# Mutational analysis of a minibinder against a BlaI/MecI/CopY family transcriptional regulator

Target sequence: MAKKRIRIDMEDSDGARYDIKLEGNVTRDKVLKIFEMMDLMNIEEEQETTNIDSVGSKIWHIVDKFFPMGKFTSTNILEKYEDEFNEPIKLSVISTYLSRFSSKGRVDRIRNGREWTYQTIKIGQKQH

Starting binder sequence: SLAGMSPKEKENFRRMEGMDELYAELNLVLDELDALQAEGDDSAAAERRFDRILEKIKKIFARAARVLNMRSFSFTTTNLN

Backbone model:
């Protein structure tokens, strides 16, 4: 049985960097974490249809229109999304996109008990 | 296959289904590695199967990085023994 170091290093188009290291024995938990990173990228959802790109744009529209200065949760987005677009959406899909926005530096998030609270970032200051 | 879907939708569905199969193969190999380690048996063949699965995972991540238009992407593995 061989010990391994797995390193995933990337920089997205906005300049955000992700540096993930997994070291040690090959275990189910470590490999499952690799697949969880794929879920954070949401590649399968974006590759299924152009509607997934449209869904992300719709969610950002809700954030920008209804919560430009305030805090919000995925439940807040769900309610506005269904009202604004007259189509159902799962909370898990909304949470996935909000996590992506957070990873790209477009929103901040803080864990409040059982859920995340998000807030739009208005700072245009470049960070080195 | 899914009837009535566009070629692109079918391609995406097949990719998602391919990941499910890869995950199933991974679990089988990990179960075998756990058993071989518990018995102290030679695990070289199972380790080679795991390495092949890991290479497939790297390819999926590389494709994801291209779809997301990332400026840079690196997925490396190193044996520490």
């Amino acid at each position: 049985m061989a010990k391994k170091r797995i390193r995933i290093d990337m920089e997205d188009s906005d300049g955000a960097r992700y540096d993930i290291k997994l070291e040690g024995n090959v275990t189910r938990d470590k490999v499952l974490k690799i697949f969880e990173m794929m879920d954070l990228m949401n590649i399968e959802e974006e590759q299924e249809t152009t509607n997934i790109d449209s869904v992300g744009s719709k969610i950002w529209h809700i954030v920008d229109k209804f919560f430009p200065m305030g805090k919000f949760t995925s439940t807040n987005i769900l309610e506005k999304y269904e009202d604004e677009f007259n189509e159902p959406i799962k909370l898990s899909v909304i949470s996935t996109y909000l996590s992506r926005f957070s990873s790209k530096g477009r929103v901040d998030r803080i864990r409040n008990g059982r859920e995340w609270t998000y807030q739009t970032i208005k700072i245009g200051q470049k960070q080195h | 296959s899914l009837a009535g879907m566009s070629p692109k939708e079918k391609e995406n569905f097949r990719r998602m289904e391919g990941m499910d199969e890869l995950y199933a193969e991974l679990n089988l190999v990990l179960d075998e590695l756990d058993a071989l380690q518990a018995e102290g048996d030679d695990s070289a063949a199972a380790e080679r199967r795991f390495d092949r699965i890991l290479e497939k995972i790297k390819k999926i991540f590389a494709r994801a990085a291209r779809v997301l238009n990332m400026r840079s992407f690196s997925f490396t593995t190193t044996n520490l023994n």

The site combined a target strand with a neighbouring helix. In the starting model, binder residues 71–80 paired through their backbone with the target segment from Lys3 to Glu11, while the binder's helices covered a hydrophobic surface including target Val31, Ile34, Phe35, Met38 and Met41. Target Lys4 and Arg28 offered positive charges.

All structures and binding changes were computed, and none was measured in the lab. Each step mutated the template, meaning the best design so far, and was compared with it.

## Step 1

N12F + R71K + S72K ranked far worse, and the mutations were discarded. In the template, binder Arg71 and Ser72 made backbone hydrogen bonds with target Glu11, to which Arg71 also formed a salt bridge. Binder Asn12, in the first helix, had no stable contact. Lysines can keep those backbone bonds, so the old contacts offered no clear explanation, and the variant could not be placed confidently.

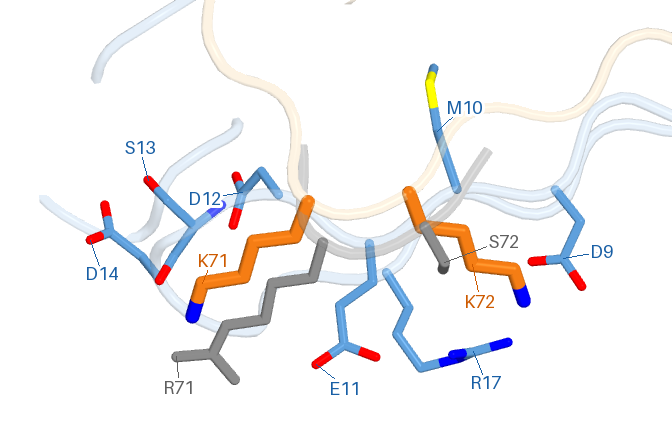
R71K and S72K laid onto the template's pose near target Glu11 and Ser13, with old side chains gray, new ones orange and target residues blue. These views use one predicted model apiece and draw its polar contacts as dashes; the text counts only contacts that most of the models share.

## Step 2

N12V + L30F + F75S had a strongly negative predicted effect and gave no reliable pose. Binder Leu30 had rested against target Arg28, and Phe75, on the binder strand, against target Ile6, Ile8 and Ile34. A small polar serine would leave that hydrophobic patch uncovered, a plausible but unisolated cause.

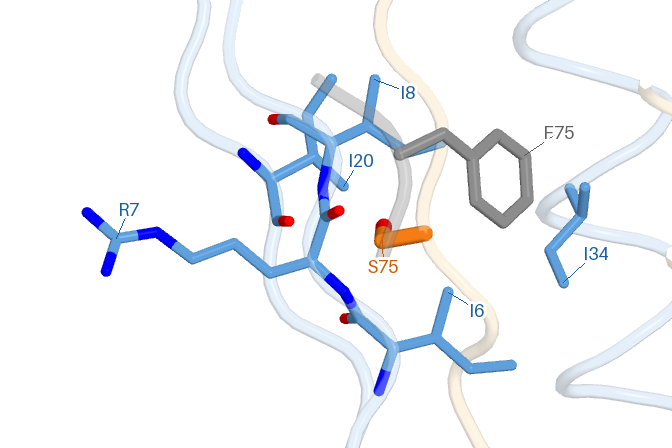
F75S superimposed on the template's pose, with target Ile6, Ile8 and Ile34.

## Step 3

With E9R + Y23F + S74H, computed binding went down sharply and the binder's position became uncertain. Tyr23, in the binder's first helix, had covered target Leu32 and Phe35, and binder Ser74 had paired with the backbone of target Asp9. Binder Glu9 had no persistent partner. Phenylalanine retains the ring and histidine the backbone groups, so these contacts did not explain the loss.

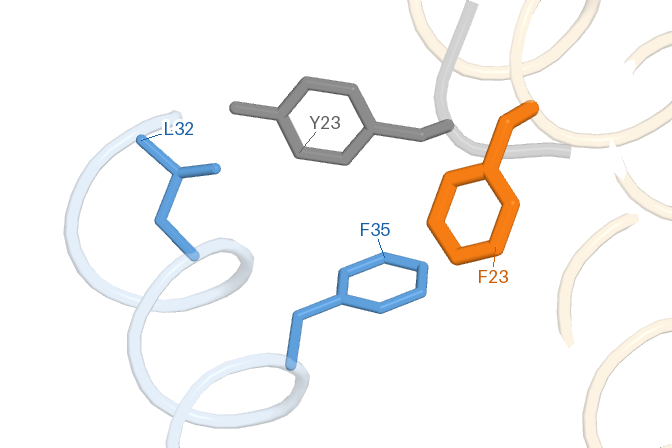
Y23F placed on the template's pose beside target Leu32 and Phe35.

## Step 4

N12V + L33V + F61L made the modelled interaction much weaker, leaving no dependable complex. Phe61, in the binder's second helix, had sat among target Ile34, Met37, Met38 and Met41, whereas binder Leu33 only grazed target Met1. Leucine may have underfilled the Phe61 site, and the two valines, which favor helices less, may also have contributed.

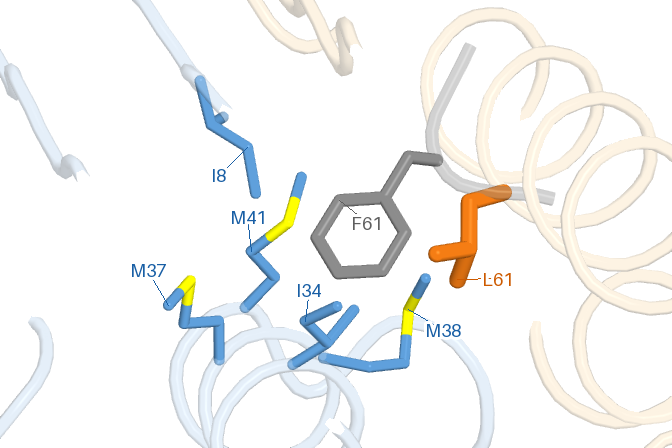
F61L on the template's pose, with target Ile34, Met37, Met38 and Met41.

## Step 5

N12F + F50Y + F61H was predicted to destabilize the complex severely, and no pose was trustworthy. Binder Phe50, in the second helix, had contacted target Lys4, Val26 and Val31, and tyrosine preserved its ring. Histidine at binder position 61 would bring polar atoms into a methionine-rich surface, a possible liability that was not tested alone.

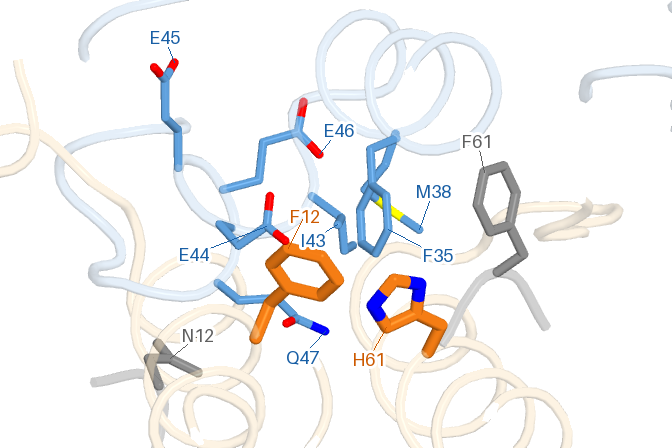
F61H and N12F laid onto the template's pose, with target Phe35, Met38 and Ile43 to Gln47.

## Step 6

L26M + D51V + F73Q ranked far below the template, without a convincing pose. Binder Leu26 had touched target Val31 and Phe35. Valine removed the charge with which binder Asp51 bridged to target Lys4, and glutamine removed the ring that binder Phe73 laid against target Met10. Either loss could have mattered.

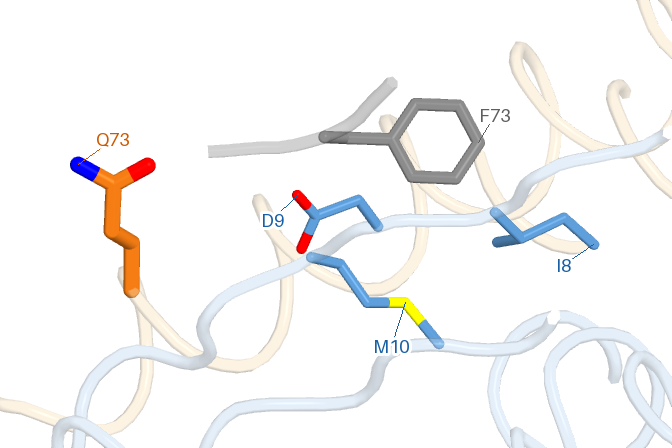
F73Q superimposed on the template's pose near target Ile8, Asp9 and Met10.

## Step 7

Computed binding went down with N27V + V67S + T78R. Binder Val27 only leaned on target Arg28, where asparagine had made a hydrogen bond. On the binder strand, Arg78 kept the backbone bond to target Arg5 but brought a like charge close to it, which was probably unfavorable. Binder position 67 remained marginal. The pose shifted, separating binder Phe50, Phe61 and Ala64 from target Val31, Ile34 and Met38, respectively.

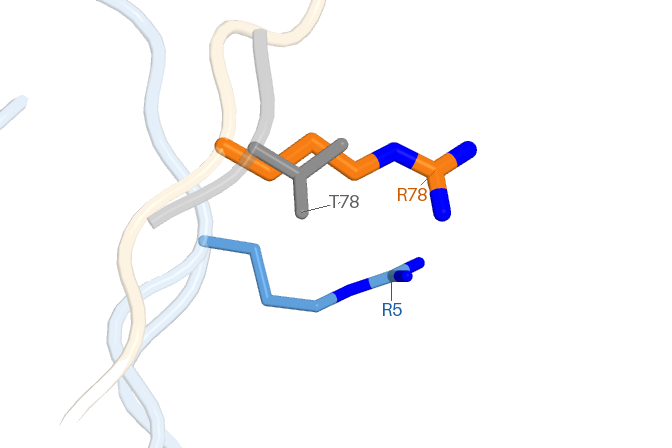
T78R beside target Arg5, with the old binder laid onto the new pose.

## Step 8

The predicted effect of F61W + V67S + T76E was negative. Binder Trp61 retained target Met38 but exchanged Ile34, Met37 and Met41 for Phe35 and Asn42, suggesting that the larger ring did not fit the original site. Binder Glu76 preserved the backbone bond to target Arg7 without gaining a salt bridge, and Ser67 had no lasting contact. The binder moved, and its Glu47 lost target Met1.

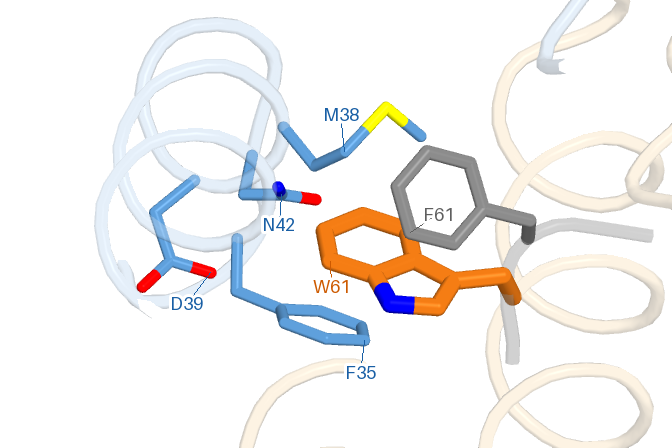
F61W with target Phe35, Met38 and Asn42, the old binder overlaid on the new pose.

## Step 9

L30E + F50V + T77A gave a weaker modelled interaction. Binder position 30 left target Arg28 for Lys3 and the Lys4 backbone. The smaller binder Val50 and Ala77 hardly reached the target, giving up the packing of Phe50 and the contact of Thr77 with target Ile6. In the shifted pose, binder Met16 gained contacts while Met19 and Tyr23 left target Phe35. Reduced hydrophobic coverage was a likely cost.

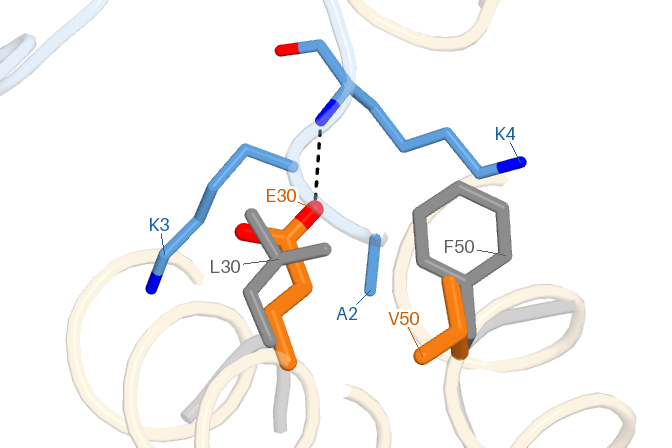
L30E and F50V near target Ala2, Lys3 and Lys4, with the old binder placed on the new pose.

## Step 10

Y23I + D51Q + R63A ranked worse. Binder Ile23 lay against target Thr27, Arg28 and Val31 instead of Leu32 and Phe35, and neutral Gln51 lost the salt bridge to target Lys4. Binder position 63 stayed out of contact. As the pose changed, binder Arg15 reached target Phe35 and Asp39, apparently too little to offset the losses, which included binder Leu26 leaving target Val31 and Phe35.

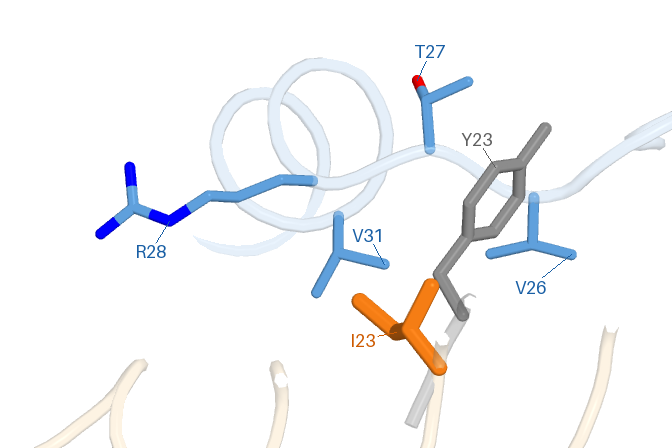
Y23I with target Thr27, Arg28 and Val31, the old binder superimposed on the new pose.

## Step 11

For M70F + T77I + N79R, the predicted effect was large and negative, and the pose was unresolved. Met70, in the loop before the binder strand, had contacted target Asp12 and Met41. Binder Thr77 had touched target Ile6, and Asn79 had hydrogen-bonded to target Lys4. A rigid ring might fit the loop poorly, or the arginine might be repelled by the target's basic N-terminus.

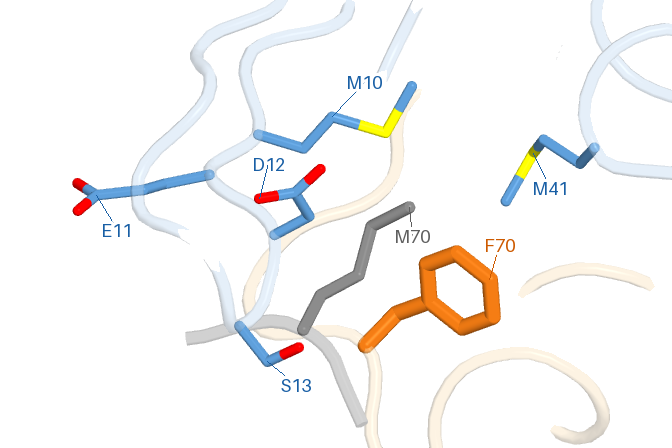
M70F laid onto the template's pose near target Asp12 and Met41.

## Step 12

D51N + A64K + R71K was predicted to destabilize the complex. Binder Asn51 reduced the salt bridge with target Lys4 to a hydrogen bond. Binder Lys71 kept its backbone pairing with target Glu11 but not the salt bridge. Replacing Ala64, which had fitted against target Met38 and Met41, binder Lys64 reached target Phe35 and bridged to Asp39. Its length may have driven the accompanying shift, in which binder Tyr23 and Leu26 lost target Phe35.

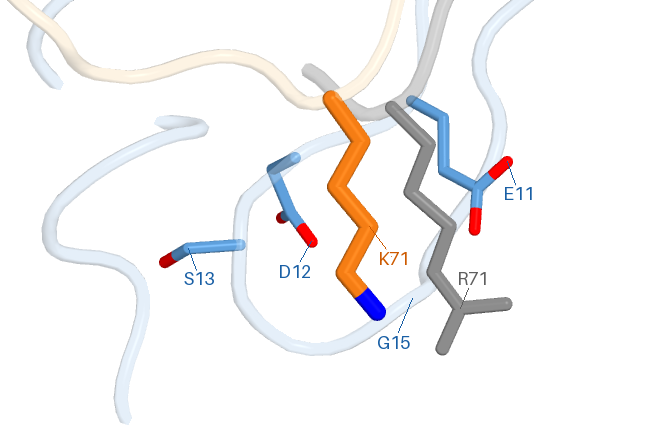
R71K near target Glu11 and Ser13, with the old binder laid onto the new pose.

## Step 13

The modelled interaction became far weaker with N12M + R15Q + L68V, and the binder found no credible placement. Of these binder residues, only Leu68, late in the second helix, had steadily contacted the target, at Met41. The shorter valine might miss it, although every variant altering binder Asn12 had fared similarly, for reasons the contacts did not reveal.

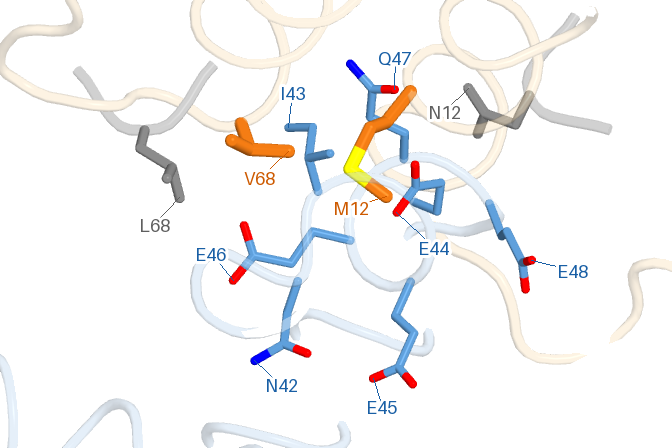
N12M and L68V on the template's pose, with target Asn42 to Glu48.

## Step 14

E9Q + R71W + L80M lowered computed binding greatly and yielded no reliable model. Leu80, just beyond the binder strand, had lain along target Lys3, Lys4 and Arg5, and binder Glu9 had no steady partner. Tryptophan at binder position 71 might have crowded the end of the strand pairing, but the cause remained open.

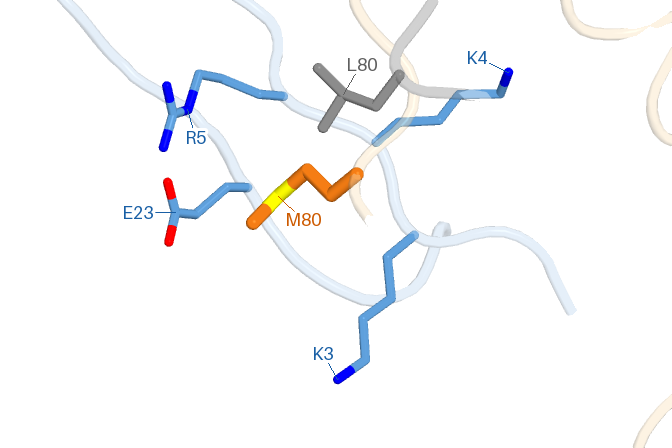
L80M with target Lys3, Lys4, Arg5 and Glu23.

## Step 15

S74P + F75E + N81H ranked much worse and could not be positioned with confidence. Proline lacks an amide hydrogen and probably disrupted the pairing of binder position 74 with target Asp9. Glutamate put a charge where binder Phe75 had met the target's isoleucines. Binder Asn81 had no regular contact. The starting design remained the template.

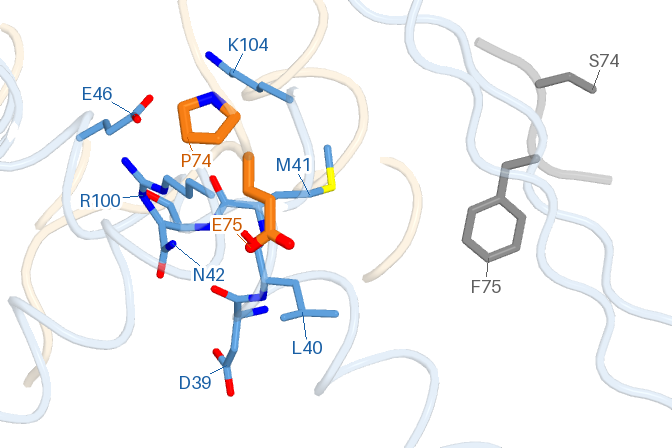
F75E and S74P laid onto the template's pose, with target Asp39 to Asn42, Arg100 and Lys104.

## Step 16

L26I + R71A + L80Y ranked far better and became the template. Binder Tyr80 kept the contacts of leucine and extended to target Glu23 and Gly24, hydrogen-bonding to the Gly24 backbone. Binder Ala71 retained the backbone bond with target Glu11, so the arginine's salt bridge was dispensable here. Binder Ile26 kept target Phe35 but released Val31.

The pose shifted, bringing binder Met19 onto target Asp39 and binder Tyr23 from target Leu32 to Glu36 and Asp39, with a hydrogen bond to the latter. The longer reach of Tyr80 and the reseated helix may both have helped, but no mutation was isolated.

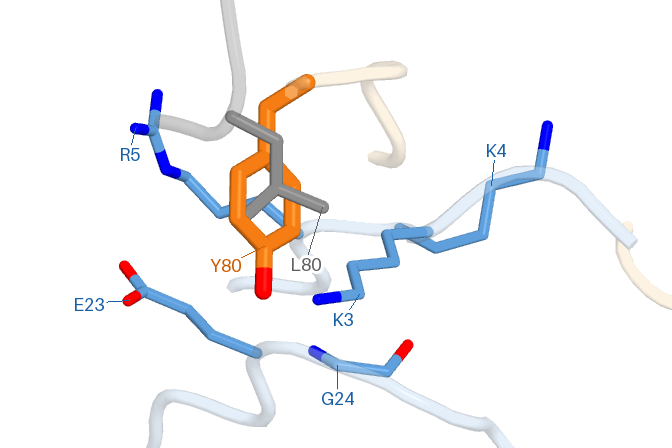
L80Y with target Lys3, Lys4, Arg5, Glu23 and Gly24.

## Step 17

A24W + E47D + N79H left computed binding essentially unchanged and was not retained. Binder Trp24 reached target Arg111 and Trp116, where alanine had scarcely made contact. The shorter binder Asp47 kept its hydrogen bond to the target Ala2 backbone but packed less widely. Binder His79 lost the hydrogen bond to target Lys4, and Tyr80 drew away from target Glu23 and Gly24. Gains and losses may have cancelled.

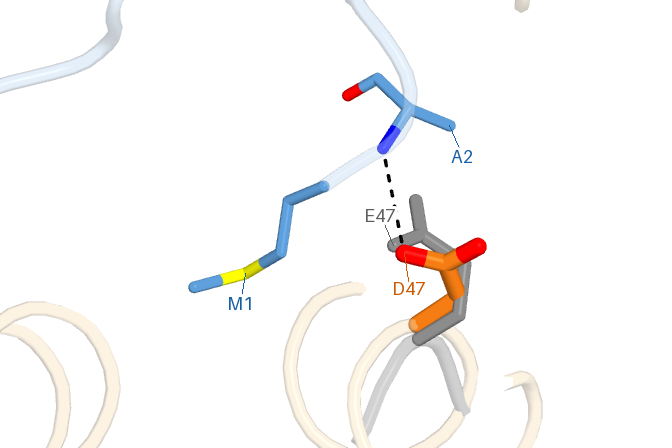
E47D near target Met1 and Ala2, with the old binder overlaid on the new pose.

## Step 18

L22M + F50Y + N79L strengthened the modelled interaction and was carried forward. Binder Met22, in the first helix, settled against target Phe35, which leucine had only brushed. Binder Tyr50 kept the ring's contacts with target Met1, Lys4 and Val26 and added a hydrogen bond to the Val26 backbone. Elsewhere, binder Asp20 bonded to target Ser99 and binder Ile57 met target Val31.

These gains apparently outweighed binder Leu79 losing the hydrogen bond to target Lys4 and binder Tyr80 losing target Gly24. F50Y had also appeared in step 5, so its value probably depended on the pose and the accompanying mutations.

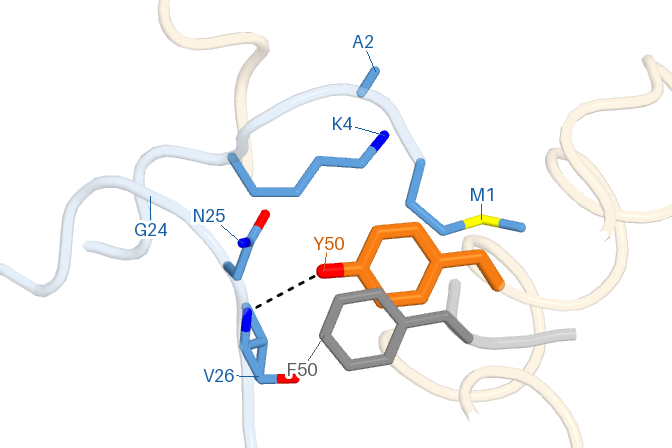
F50Y with target Met1, Lys4 and Val26.

## Step 19

M22I + Y50F + Y80R had a strongly negative predicted effect, and the template was kept. Binder Ile22 still touched target Phe35, but Phe50 could not hydrogen-bond to target Val26. Binder Arg80 formed a salt bridge with target Glu23, yet gave up the ring's packing and sat near the like charge of target Arg5. Binder Leu54, Ile57 and Ile60 also lost hydrophobic contacts. The result was consistent with a role for both tyrosines, without separating them.

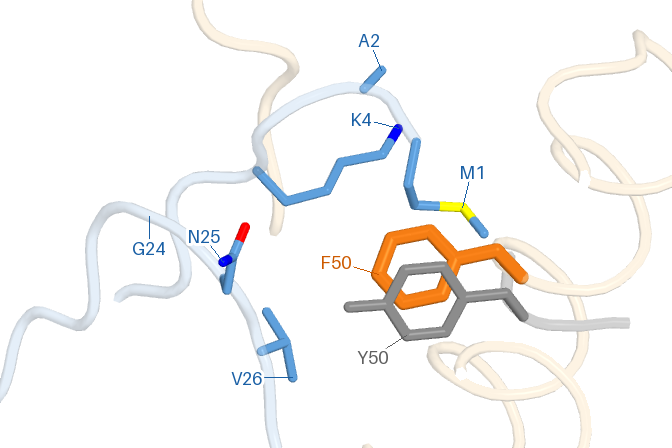
Y50F with target Met1, Lys4 and Val26.

## Final design and preferences of the target

The best design came from step 18 and carried L22M + L26I + F50Y + R71A + N79L + L80Y. It ranked far better than the start, with a confidently predicted interface.

Final binder sequence: SLAGMSPKEKENFRRMEGMDEMYAEINLVLDELDALQAEGDDSAAAERRYDRILEKIKKIFARAARVLNMASFSFTTTLYN

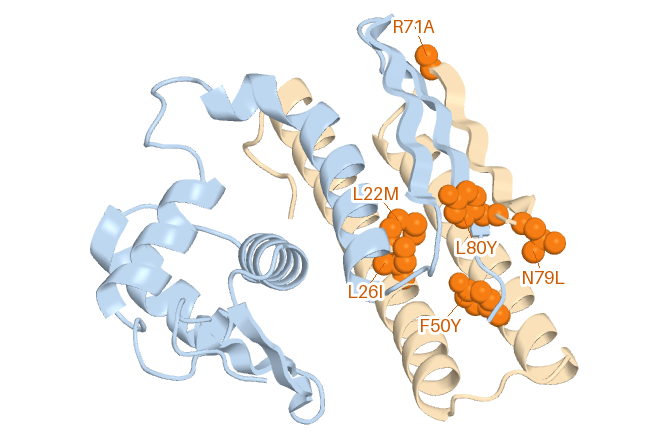
The final complex, with the target pale blue, the binder pale orange and side chains that differ from the start as orange spheres.

Because mutations were always combined, the preferences at individual positions were inferred. The predictions favored an unbroken binder strand paired with target Lys3 to Glu11, with Phe73 and Phe75 covering target Ile6, Ile8 and Met10. Alanine sufficed at binder position 71, and Tyr80 suited the long side chains of target Lys3 to Arg5.

On the target helix, they favored hydrophobic enclosure of Phe35 by binder Met19, Met22, Tyr23, Ile26, Ile60 and a small Ala64, with binder Phe61 against target Ile34 and Met38. Around this core, the best model used binder tyrosines 23 and 50 to hydrogen-bond to target Asp39 and the Val26 backbone. Binder Glu47 and Asp51 paired with target Lys4, and binder Asp31 and Asp34 with target Arg28.

The predictions argued against proline in the binder strand, polar replacements for its phenylalanines, changing Phe61, shrinking position 50, neutralizing Asp51, and placing arginine at binder positions 78–80 beside the target's basic N-terminus.